# Substitutions in a minibinder against a CBS domain-containing protein

The binder covered a largely helical surface of its target, a CBS domain-containing protein from Hyphomicrobiales. Two target helices presented leucine, isoleucine, valine and phenylalanine side chains, interspersed with charged residues, and the site continued into the loop at the target's C-terminus.

Target sequence: MIRFLTVEKFMVSDIATLTPETEIGQAARFLADRGIAGAPVVDAGDELVGILTKKDCFKAALNAAYYGQWGGAVERYMTKDPETLDIALDIVSAAERFIARPYRLFPVTREGQMVGVLSRSDLLKAFLDVPSIPGS

Starting binder, 71 residues with four helices: PSLRERIKKVFAEEIEQLSDDEDDELFKIMIKALREGGARILIKEMKANPMFRRKMGGFIRLLEEAVAESQ

Structure prediction before any mutation:
Amino acid sequence: MIRFLTVEKFMVSDIATLTPETEIGQAARFLADRGIAGAPVVDAGDELVGILTKKDCFKAALNAAYYGQWGGAVERYMTKDPETLDIALDIVSAAERFIARPYRLFPVTREGQMVGVLSRSDLLKAFLDVPSIPGS
Amino acid sequence: PSLRERIKKVFAEEIEQLSDDEDDELFKIMIKALREGGARILIKEMKANPMFRRKMGGFIRLLEEAVAESQ
Repeated sequence: MIRFLTVEKFMVSDIATLTPETEIGQAARFLADRGIAGAPVVDAGDELVGILTKKDCFKAALNAAYYGQWGGAVERYMTKDPETLDIALDIVSAAERFIARPYRLFPVTREGQMVGVLSRSDLLKAFLDVPSIPGS
Repeated sequence: PSLRERIKKVFAEEIEQLSDDEDDELFKIMIKALREGGARILIKEMKANPMFRRKMGGFIRLLEEAVAESQ
């Protein structure tokens, strides 16, 4: 039962993405305006090259304040070569990935192609749809 | 709205206040509840943590109501 509930059912497929060249302040506003913890970074060929989070943007702000290094591009602050989840992964295994990793979201792939993203909040909400929890 | 709808709405609102570490703790509790005892375990484990009582009291209260109605 629970093993048949997969990332595919609960992922966000309308993917908001950034580019490596996006200015970091613009990226921070992009995330804030959408109310999302982070976004995948795709290059001009639509290849997944990274993930940028609000936490990464905070690190960029500290660099500006402490080292006098203004701004920069998303590429400078993003997590490169991000870990991904397969579209068929079950939601318990996905939760264990979040527990094991300091990540706020994972890109979701089908046959190596990014098809969505899964955030911590998306997955927590998915657990309420499991029939074995009352109120589901 | 139904109790189920109220539970989902309150849960969605209250989890927005959690830090990453608090999200991790909630994941652990939810996995345990799915494997061992459902809502009874979920309620017990969340109530044992003052942070969840403070930040997620609405969800806990509604879940208790749902368990009581199912009896």

All structures and binding outcomes here were predicted by computation, and none was measured in an experiment.

In the starting model, binder helix 1 lay along the target from Ser121 to Asp129, while binder helix 2 spanned both target helices, near Ala95, Ile99, Arg120, Leu124 and Phe127. Each variant was made from the running best, initially the starting binder, and a substitution was carried forward only if it improved predicted binding.

## R35N

Arg35, in binder helix 2, made only glancing contact with target Val92 and Glu96. The R35N variant was predicted to bind worse and was dropped.

It gave no reliable pose from which to read new contacts. Asparagine is shorter than arginine and uncharged, so it may have given up an attraction to the acidic target Glu96.

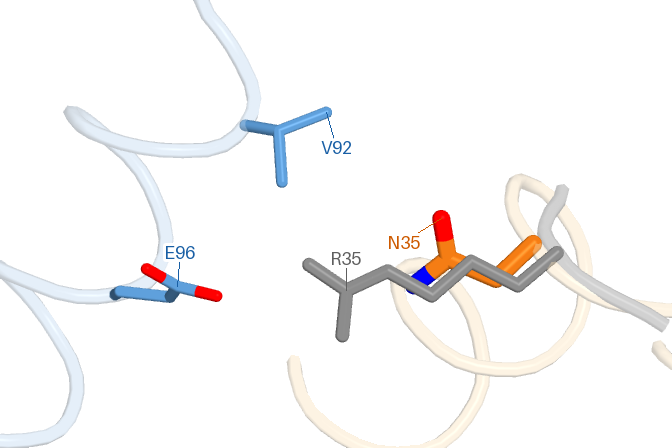
R35N, with the old side chain in gray, the new one in orange, and target Val92 and Glu96 in blue. The close-ups each come from a single predicted structure, whose polar contacts are dashed; a bond that most other predictions lack is treated as absent in the text.

## A39V

Ala39, in binder helix 3, rested against Pro134 in the target's terminal loop. The predicted effect of A39V on binding was neutral, so alanine stayed.

Valine lay against target Ile133 instead, and binder Phe11 picked up a contact with target Lys125. One small nonpolar contact with the loop seemed to have been traded for another of similar worth.

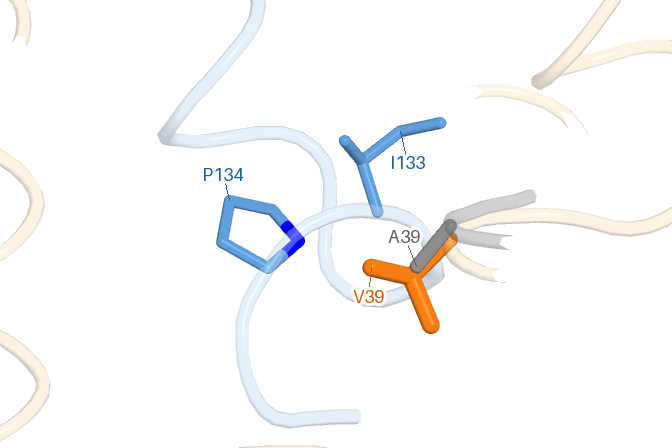
A39V beside target Ile133 and Pro134.

## A39L

The same binder alanine, next to target Pro134, was changed to leucine. Against the running best, the computed binding outcome for A39L was a loss, and it was set aside.

The binder could not be placed with confidence. Since valine had been tolerated, leucine's longer reach may have exceeded the room beside the target loop.

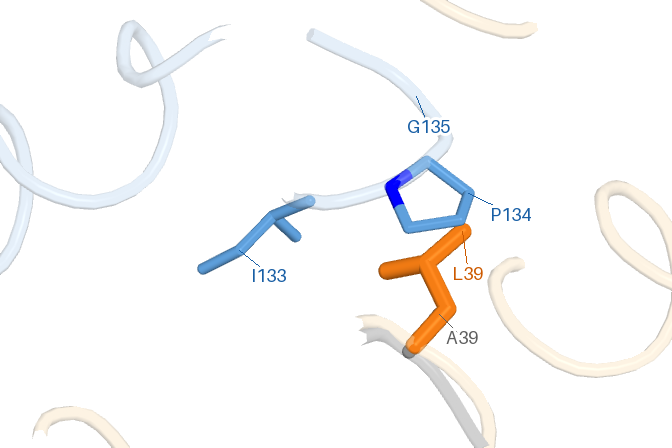
A39L laid onto the earlier design's pose, with target Ile133, Pro134 and Gly135.

## I15Y

Ile15, in binder helix 1, sat against target Ser121, Leu124 and Lys125. The I15Y variant had weaker predicted binding and was not kept.

Its docking was uncertain. Isoleucine offers a compact nonpolar shape to this face of the target helix, and a long, rigid ring tipped with a hydroxyl probably fitted less well.

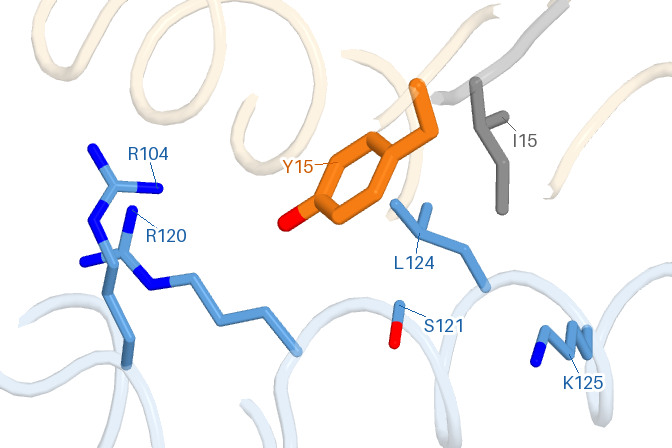
I15Y with target Ser121, Leu124 and Lys125 among the nearby residues.

## F11S

Phe11, also in binder helix 1, covered target Leu124 and Leu128. The modelled effect of F11S on binding was unfavorable, so phenylalanine remained.

No dependable complex emerged. The two target leucines lie a helical turn apart and form a hydrophobic ridge, which a small, polar serine would presumably have left partly exposed.

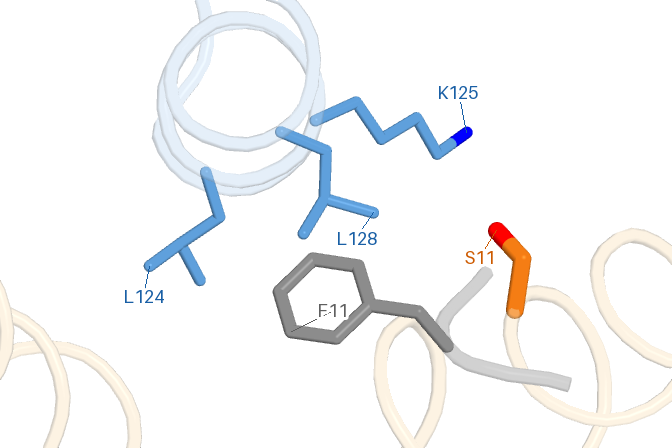
F11S superimposed on the earlier design's pose, with target Leu124, Lys125 and Leu128.

## K8M

Lys8, in binder helix 1, formed a salt bridge with target Asp129. Relative to the running best, K8M brought a loss in predicted binding and was discarded.

The pose was too doubtful to assign contacts. Methionine keeps much of lysine's length without its charge, but this variant could not distinguish the cost of removing lysine from that of introducing methionine.

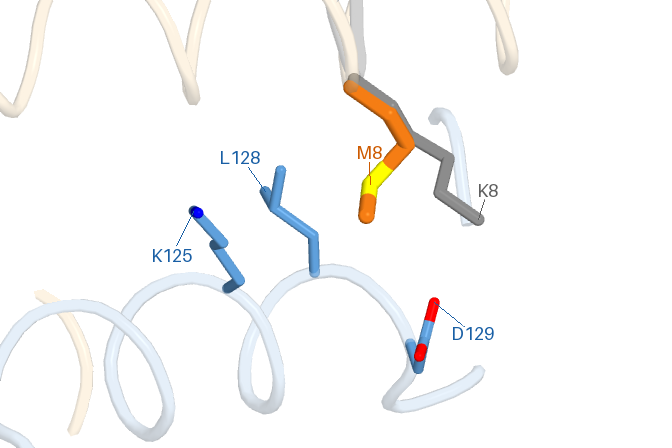
K8M laid onto the earlier design's pose, with target Lys125, Leu128 and Asp129.

## D24E

Asp24, in binder helix 2, touched target Ile99 and formed a salt bridge with target Arg120. The D24E variant was expected to bind less well and was dropped.

The model did not settle on a convincing arrangement. Because the charge was unchanged, length was the likely problem: an extra methylene could have pushed the carboxylate out of position against target Arg120.

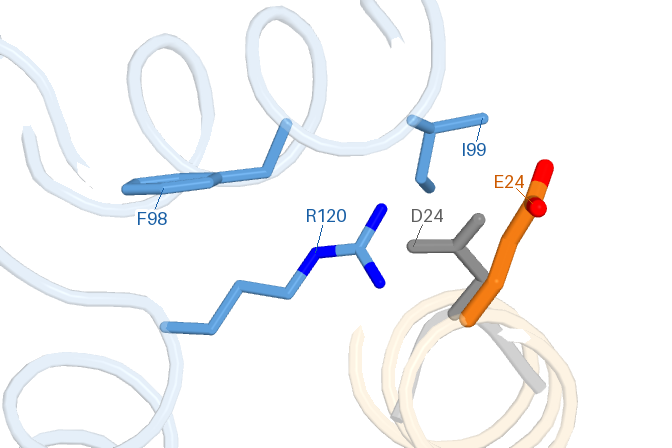
D24E near target Phe98, Ile99 and Arg120.

## L63A

Leu63, in binder helix 4, only grazed target Pro134. The predicted effect of L63A on binding was favorable, and this variant became the running best.

Alanine made no consistent contact with the target, so direct contacts did not explain the gain. A smaller side chain may have let the binder's helices or the target's loop settle more comfortably.

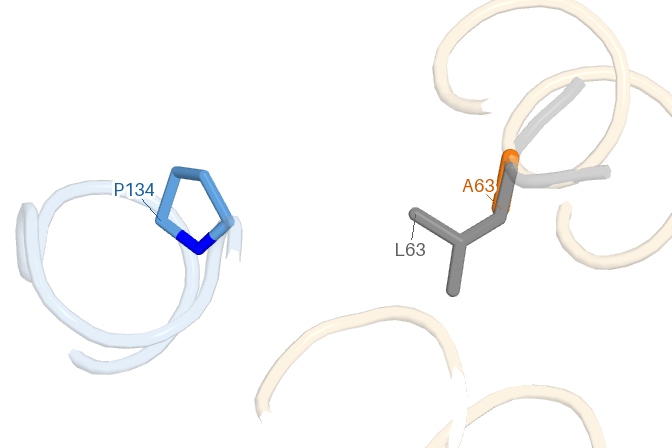
L63A with target Pro134.

## M30V

Met30, in binder helix 2, lay against target Phe127. Compared with the running best, now carrying L63A, M30V produced a large loss in computed binding and was rejected.

There was no trustworthy pose to inspect. Methionine is long and flexible enough to mold itself to an aromatic ring, whereas valine probably fell short of it. Valine's branching near the backbone is also less favorable in a helix.

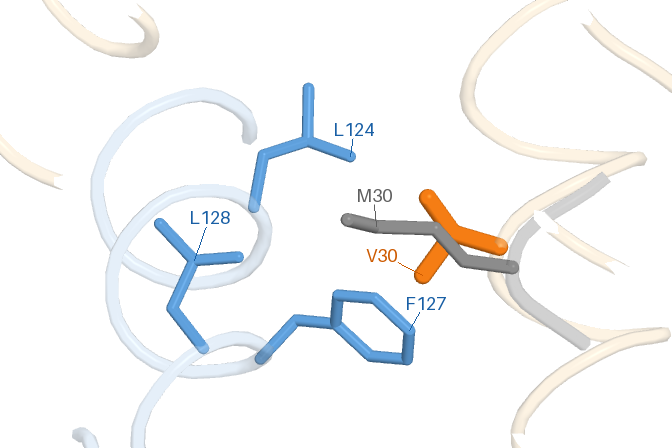
M30V facing target Leu124, Phe127 and Leu128.

## D23M

Asp23, early in binder helix 2, touched target Leu124 in the running best. The D23M variant was a keeper, predicted to bind far better, and the substitution joined L63A.

Methionine contacted target Arg120 and Ser121 as well as Leu124, and binder Lys8 gained a contact with target Leu128. The aspartate had held a charge against a hydrophobic residue without forming a salt bridge to the target. Methionine likely removed that cost while covering the leucine and the aliphatic stem of the arginine.

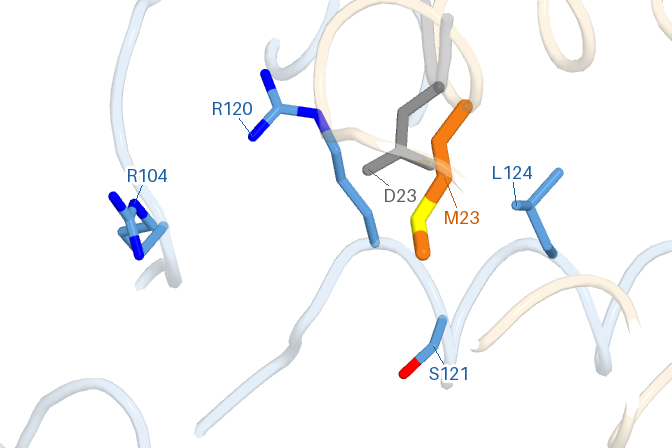
D23M among target Arg104, Arg120, Ser121 and Leu124.

## F27Q

Phe27, in the middle of binder helix 2, occupied a pocket lined by target Ala95, Ile99, Arg120, Leu123, Leu124 and Phe127. The computed effect of F27Q on binding was strongly unfavorable, and it was not adopted.

Glutamine hydrogen-bonded to the backbone of target Ala95 and still touched Ala95, Ile99 and Leu124, but no longer reached the rest of the pocket. Binder Ile15 also lost target Leu124, and binder Asp20 lost its packing and salt bridge with target Arg120. The hydrogen bond apparently could not repay the cost of a polar amide in a mostly hydrophobic pocket.

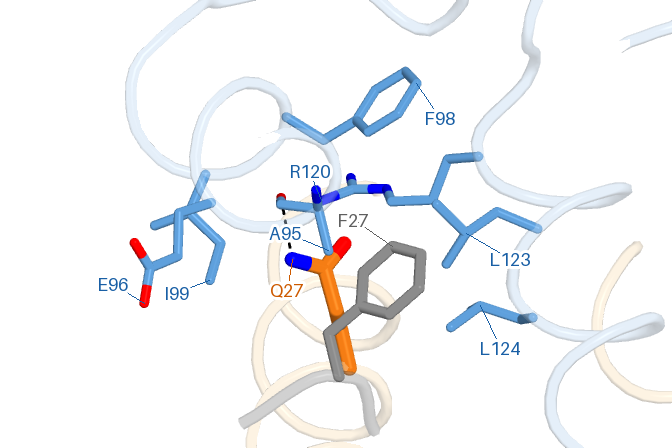
F27Q with target residues including Ala95, Ile99, Arg120 and Leu124.

## F27W

Binder Phe27, seated between the two target helices, was next replaced by tryptophan. With the running best as the reference, the predicted binding outcome for F27W was a large loss, and phenylalanine stayed.

The binder's position was poorly defined. Tryptophan preserves aromatic character, so its fused rings were probably too bulky for the pocket.

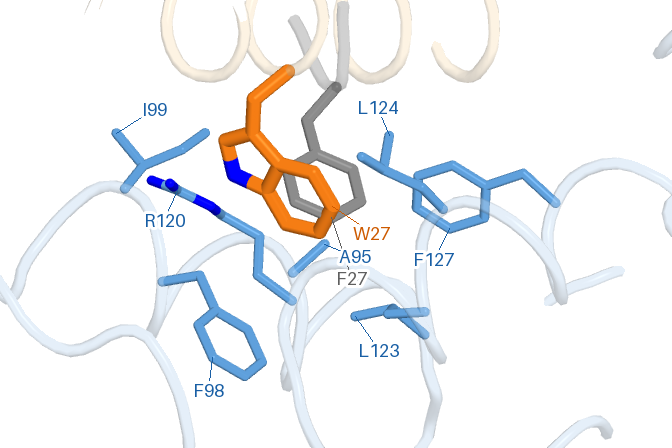
F27W with target Ala95, Phe98, Ile99, Arg120, Leu123, Leu124 and Phe127.

## F27L

Leucine took the place of binder Phe27 in the same pocket. The F27L variant showed neither gain nor loss in modelled binding, leaving the running best unchanged.

Leucine retained target Ala95, Ile99, Leu123, Leu124 and Phe127, giving up Arg120, while binder Lys8 lost its contact with target Leu128. This suggested that the pocket needed sufficient hydrophobic volume more than an aromatic ring.

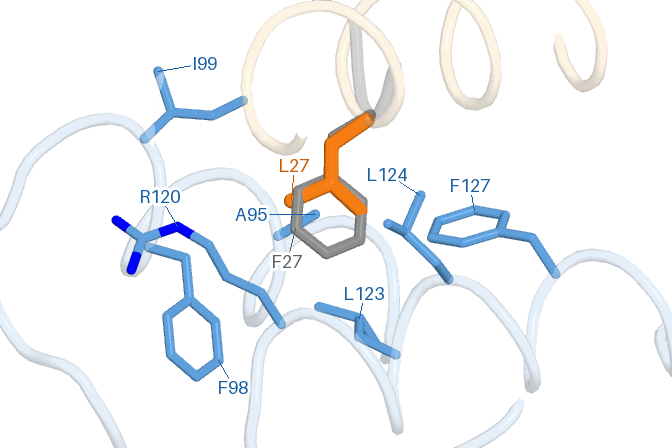
F27L with target residues including Ala95, Ile99, Leu123, Leu124 and Phe127.

## F27V

Valine was then substituted for binder Phe27, whose ring reached target Leu123 and Phe127. The expected effect of F27V on binding was unfavorable, and it was dropped.

Valine touched target Ala95, Ile99, Arg120 and Leu124 but missed Leu123 and Phe127. Binder Ile31 gained target Ala95, whereas binder Lys8, Ile15 and Asp20 lost packing against target Leu128, Leu124 and Arg120, respectively. Valine was probably too short. Both it and glutamine had missed target Leu123 and Phe127, which the tolerated leucine still reached.

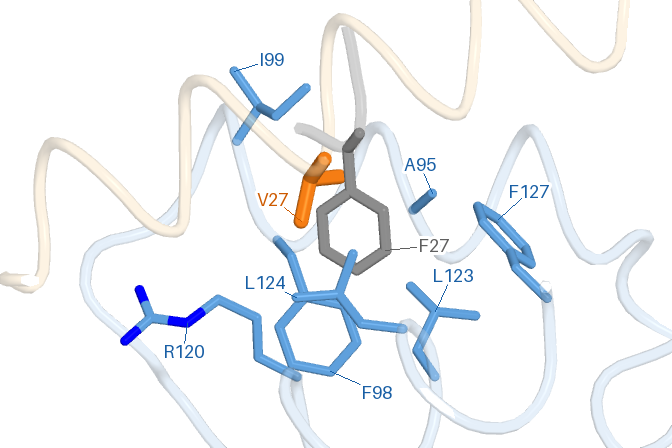
F27V with target residues including Ala95, Ile99, Arg120, Leu123 and Phe127.

## D24W

Binder Asp24 lay against target Ile99 and Arg120, pairing its charge with the latter. Set against the running best, D24W gave a large loss in predicted binding and was discarded.

No credible binding geometry was found. Tryptophan would have replaced a small polar partner for the arginine with a bulky ring system. Together with D24E, this pointed to a position with little tolerance for added size.

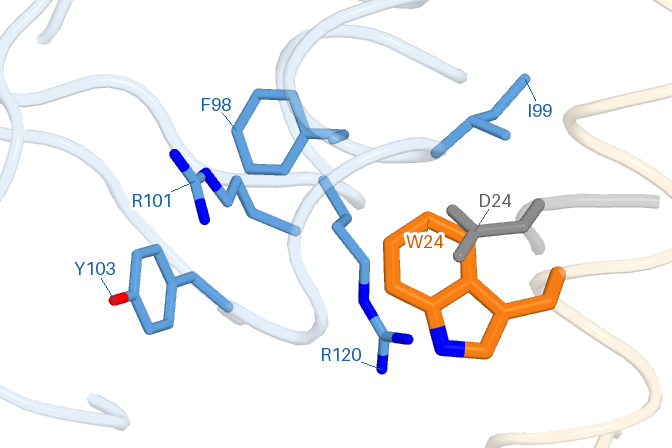
D24W near target Phe98, Ile99, Arg101, Tyr103 and Arg120.

## L34V

Leu34, late in binder helix 2, contacted target Phe127, Val130 and Ile133. The L34V variant was predicted to bind better and was kept, adding to D23M/L63A in the running best.

Valine held on to target Phe127 and Val130 but released Ile133, which now met binder Met30. Binder Ile31 also gained target Ala95. The shorter side chain may have allowed neighboring residues to fit more closely against the target while keeping this spot nonpolar.

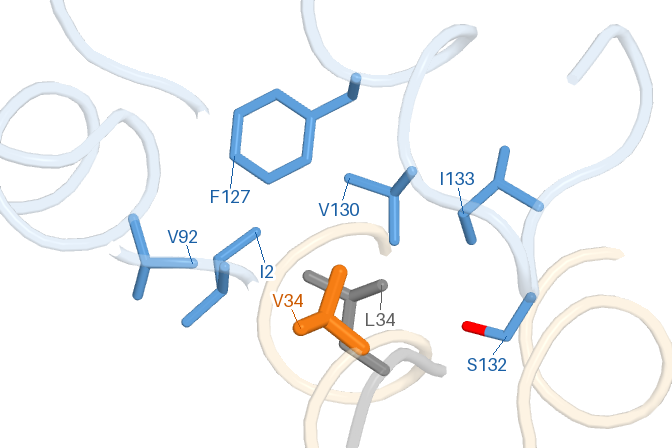
L34V with target residues including Phe127, Val130 and Ile133.

## D24N

In the new running best, binder Asp24 still touched target Ile99 and formed its salt bridge with target Arg120. The computed effect of D24N on binding was negligible, so aspartate was retained.

Asparagine kept the contact with target Ile99 and hydrogen-bonded to Arg120, although binder Met23 lost target Ser121. A neutral residue of the same size had served where the longer, charged glutamate had not, suggesting that length and polarity mattered more than charge.

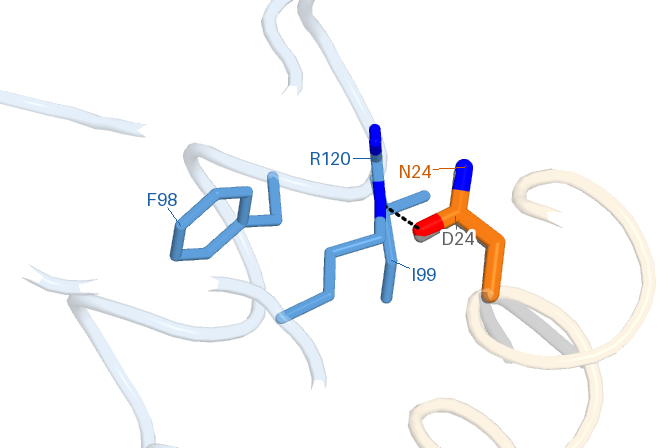
D24N beside target Phe98, Ile99 and Arg120.

## K8V

Binder Lys8 rested on target Leu128 and formed a salt bridge with target Asp129. Against the running best, the predicted binding outcome for K8V was a wash, and lysine stayed.

Valine only brushed target Leu128, and the salt bridge was gone. Binder Arg4 lost its packing against target Ser136, as did binder Ile7 against target Pro134 and Gly135. The salt bridge therefore appeared dispensable, at least in this background. The contacts did not explain why methionine had fared worse, though it had been tried in the starting binder, which may have been less forgiving.

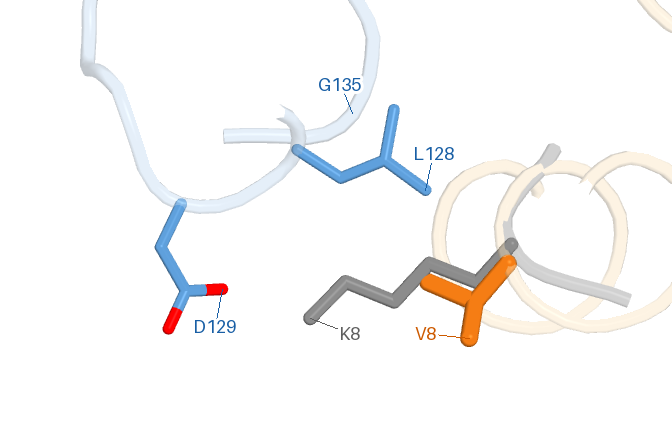
K8V with target Leu128, Asp129 and Gly135.

## The final design: D23M/L34V/L63A

The best design overall carried D23M/L34V/L63A and was predicted to bind far better than the starting binder.

Final sequence: PSLRERIKKVFAEEIEQLSDDEMDELFKIMIKAVREGGARILIKEMKANPMFRRKMGGFIRLAEEAVAESQ

Its interface was modelled with confidence. Binder Asp20 formed salt bridges with target Arg104 and Arg120, and binder Arg35 paired with target Glu96, consistent with the proposed reason for the R35N result. The target's terminal loop lay against binder Arg4, Ile7, Ala39 and Leu42, and in this model binder Ala63 also touched target Pro134.

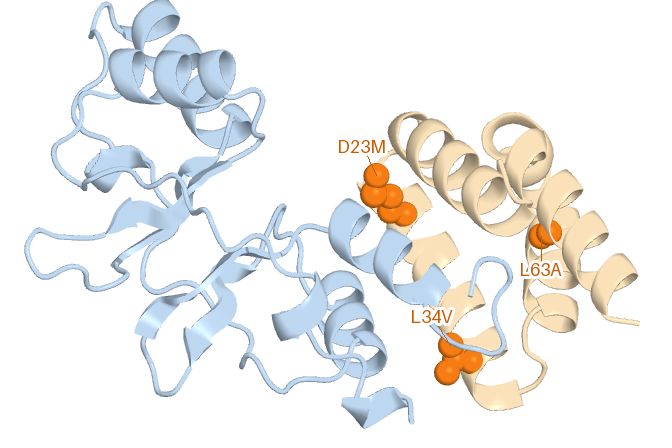
The whole final complex, with the target in pale blue, the binder in pale orange and the D23M/L34V/L63A side chains as orange spheres.

## What this target wants from a binder

The predictions favored a closely fitted hydrophobic face on binder helix 2, supported by helix 1. At its center, binder position 27 needed phenylalanine or leucine, reaching target Leu123 and Phe127. Methionine was strongly preferred to aspartate at binder position 23, beside target Leu124, and to valine at position 30, against target Phe127. Binder Phe11 and Ile15 supplied nonpolar cover for the target's Leu124 and Leu128 ridge.

Around that core, the predictions favored a short polar residue, aspartate or asparagine, at binder position 24 facing target Arg120, and arginine over asparagine at position 35 near target Glu96. Near the target's terminal loop, modest side chains suited the binder: valine at 34, alanine or valine at 39, and alanine at 63. Binder position 8 accepted lysine or valine in the improved design, although methionine had weakened predicted binding in the starting one.

The changes to avoid, by these predictions, were polar residues at binder positions 11 and 27, side chains too short to reach at 27 and 30, and excess length or bulk, as with tyrosine at 15, glutamate or tryptophan at 24, tryptophan at 27 and leucine at 39.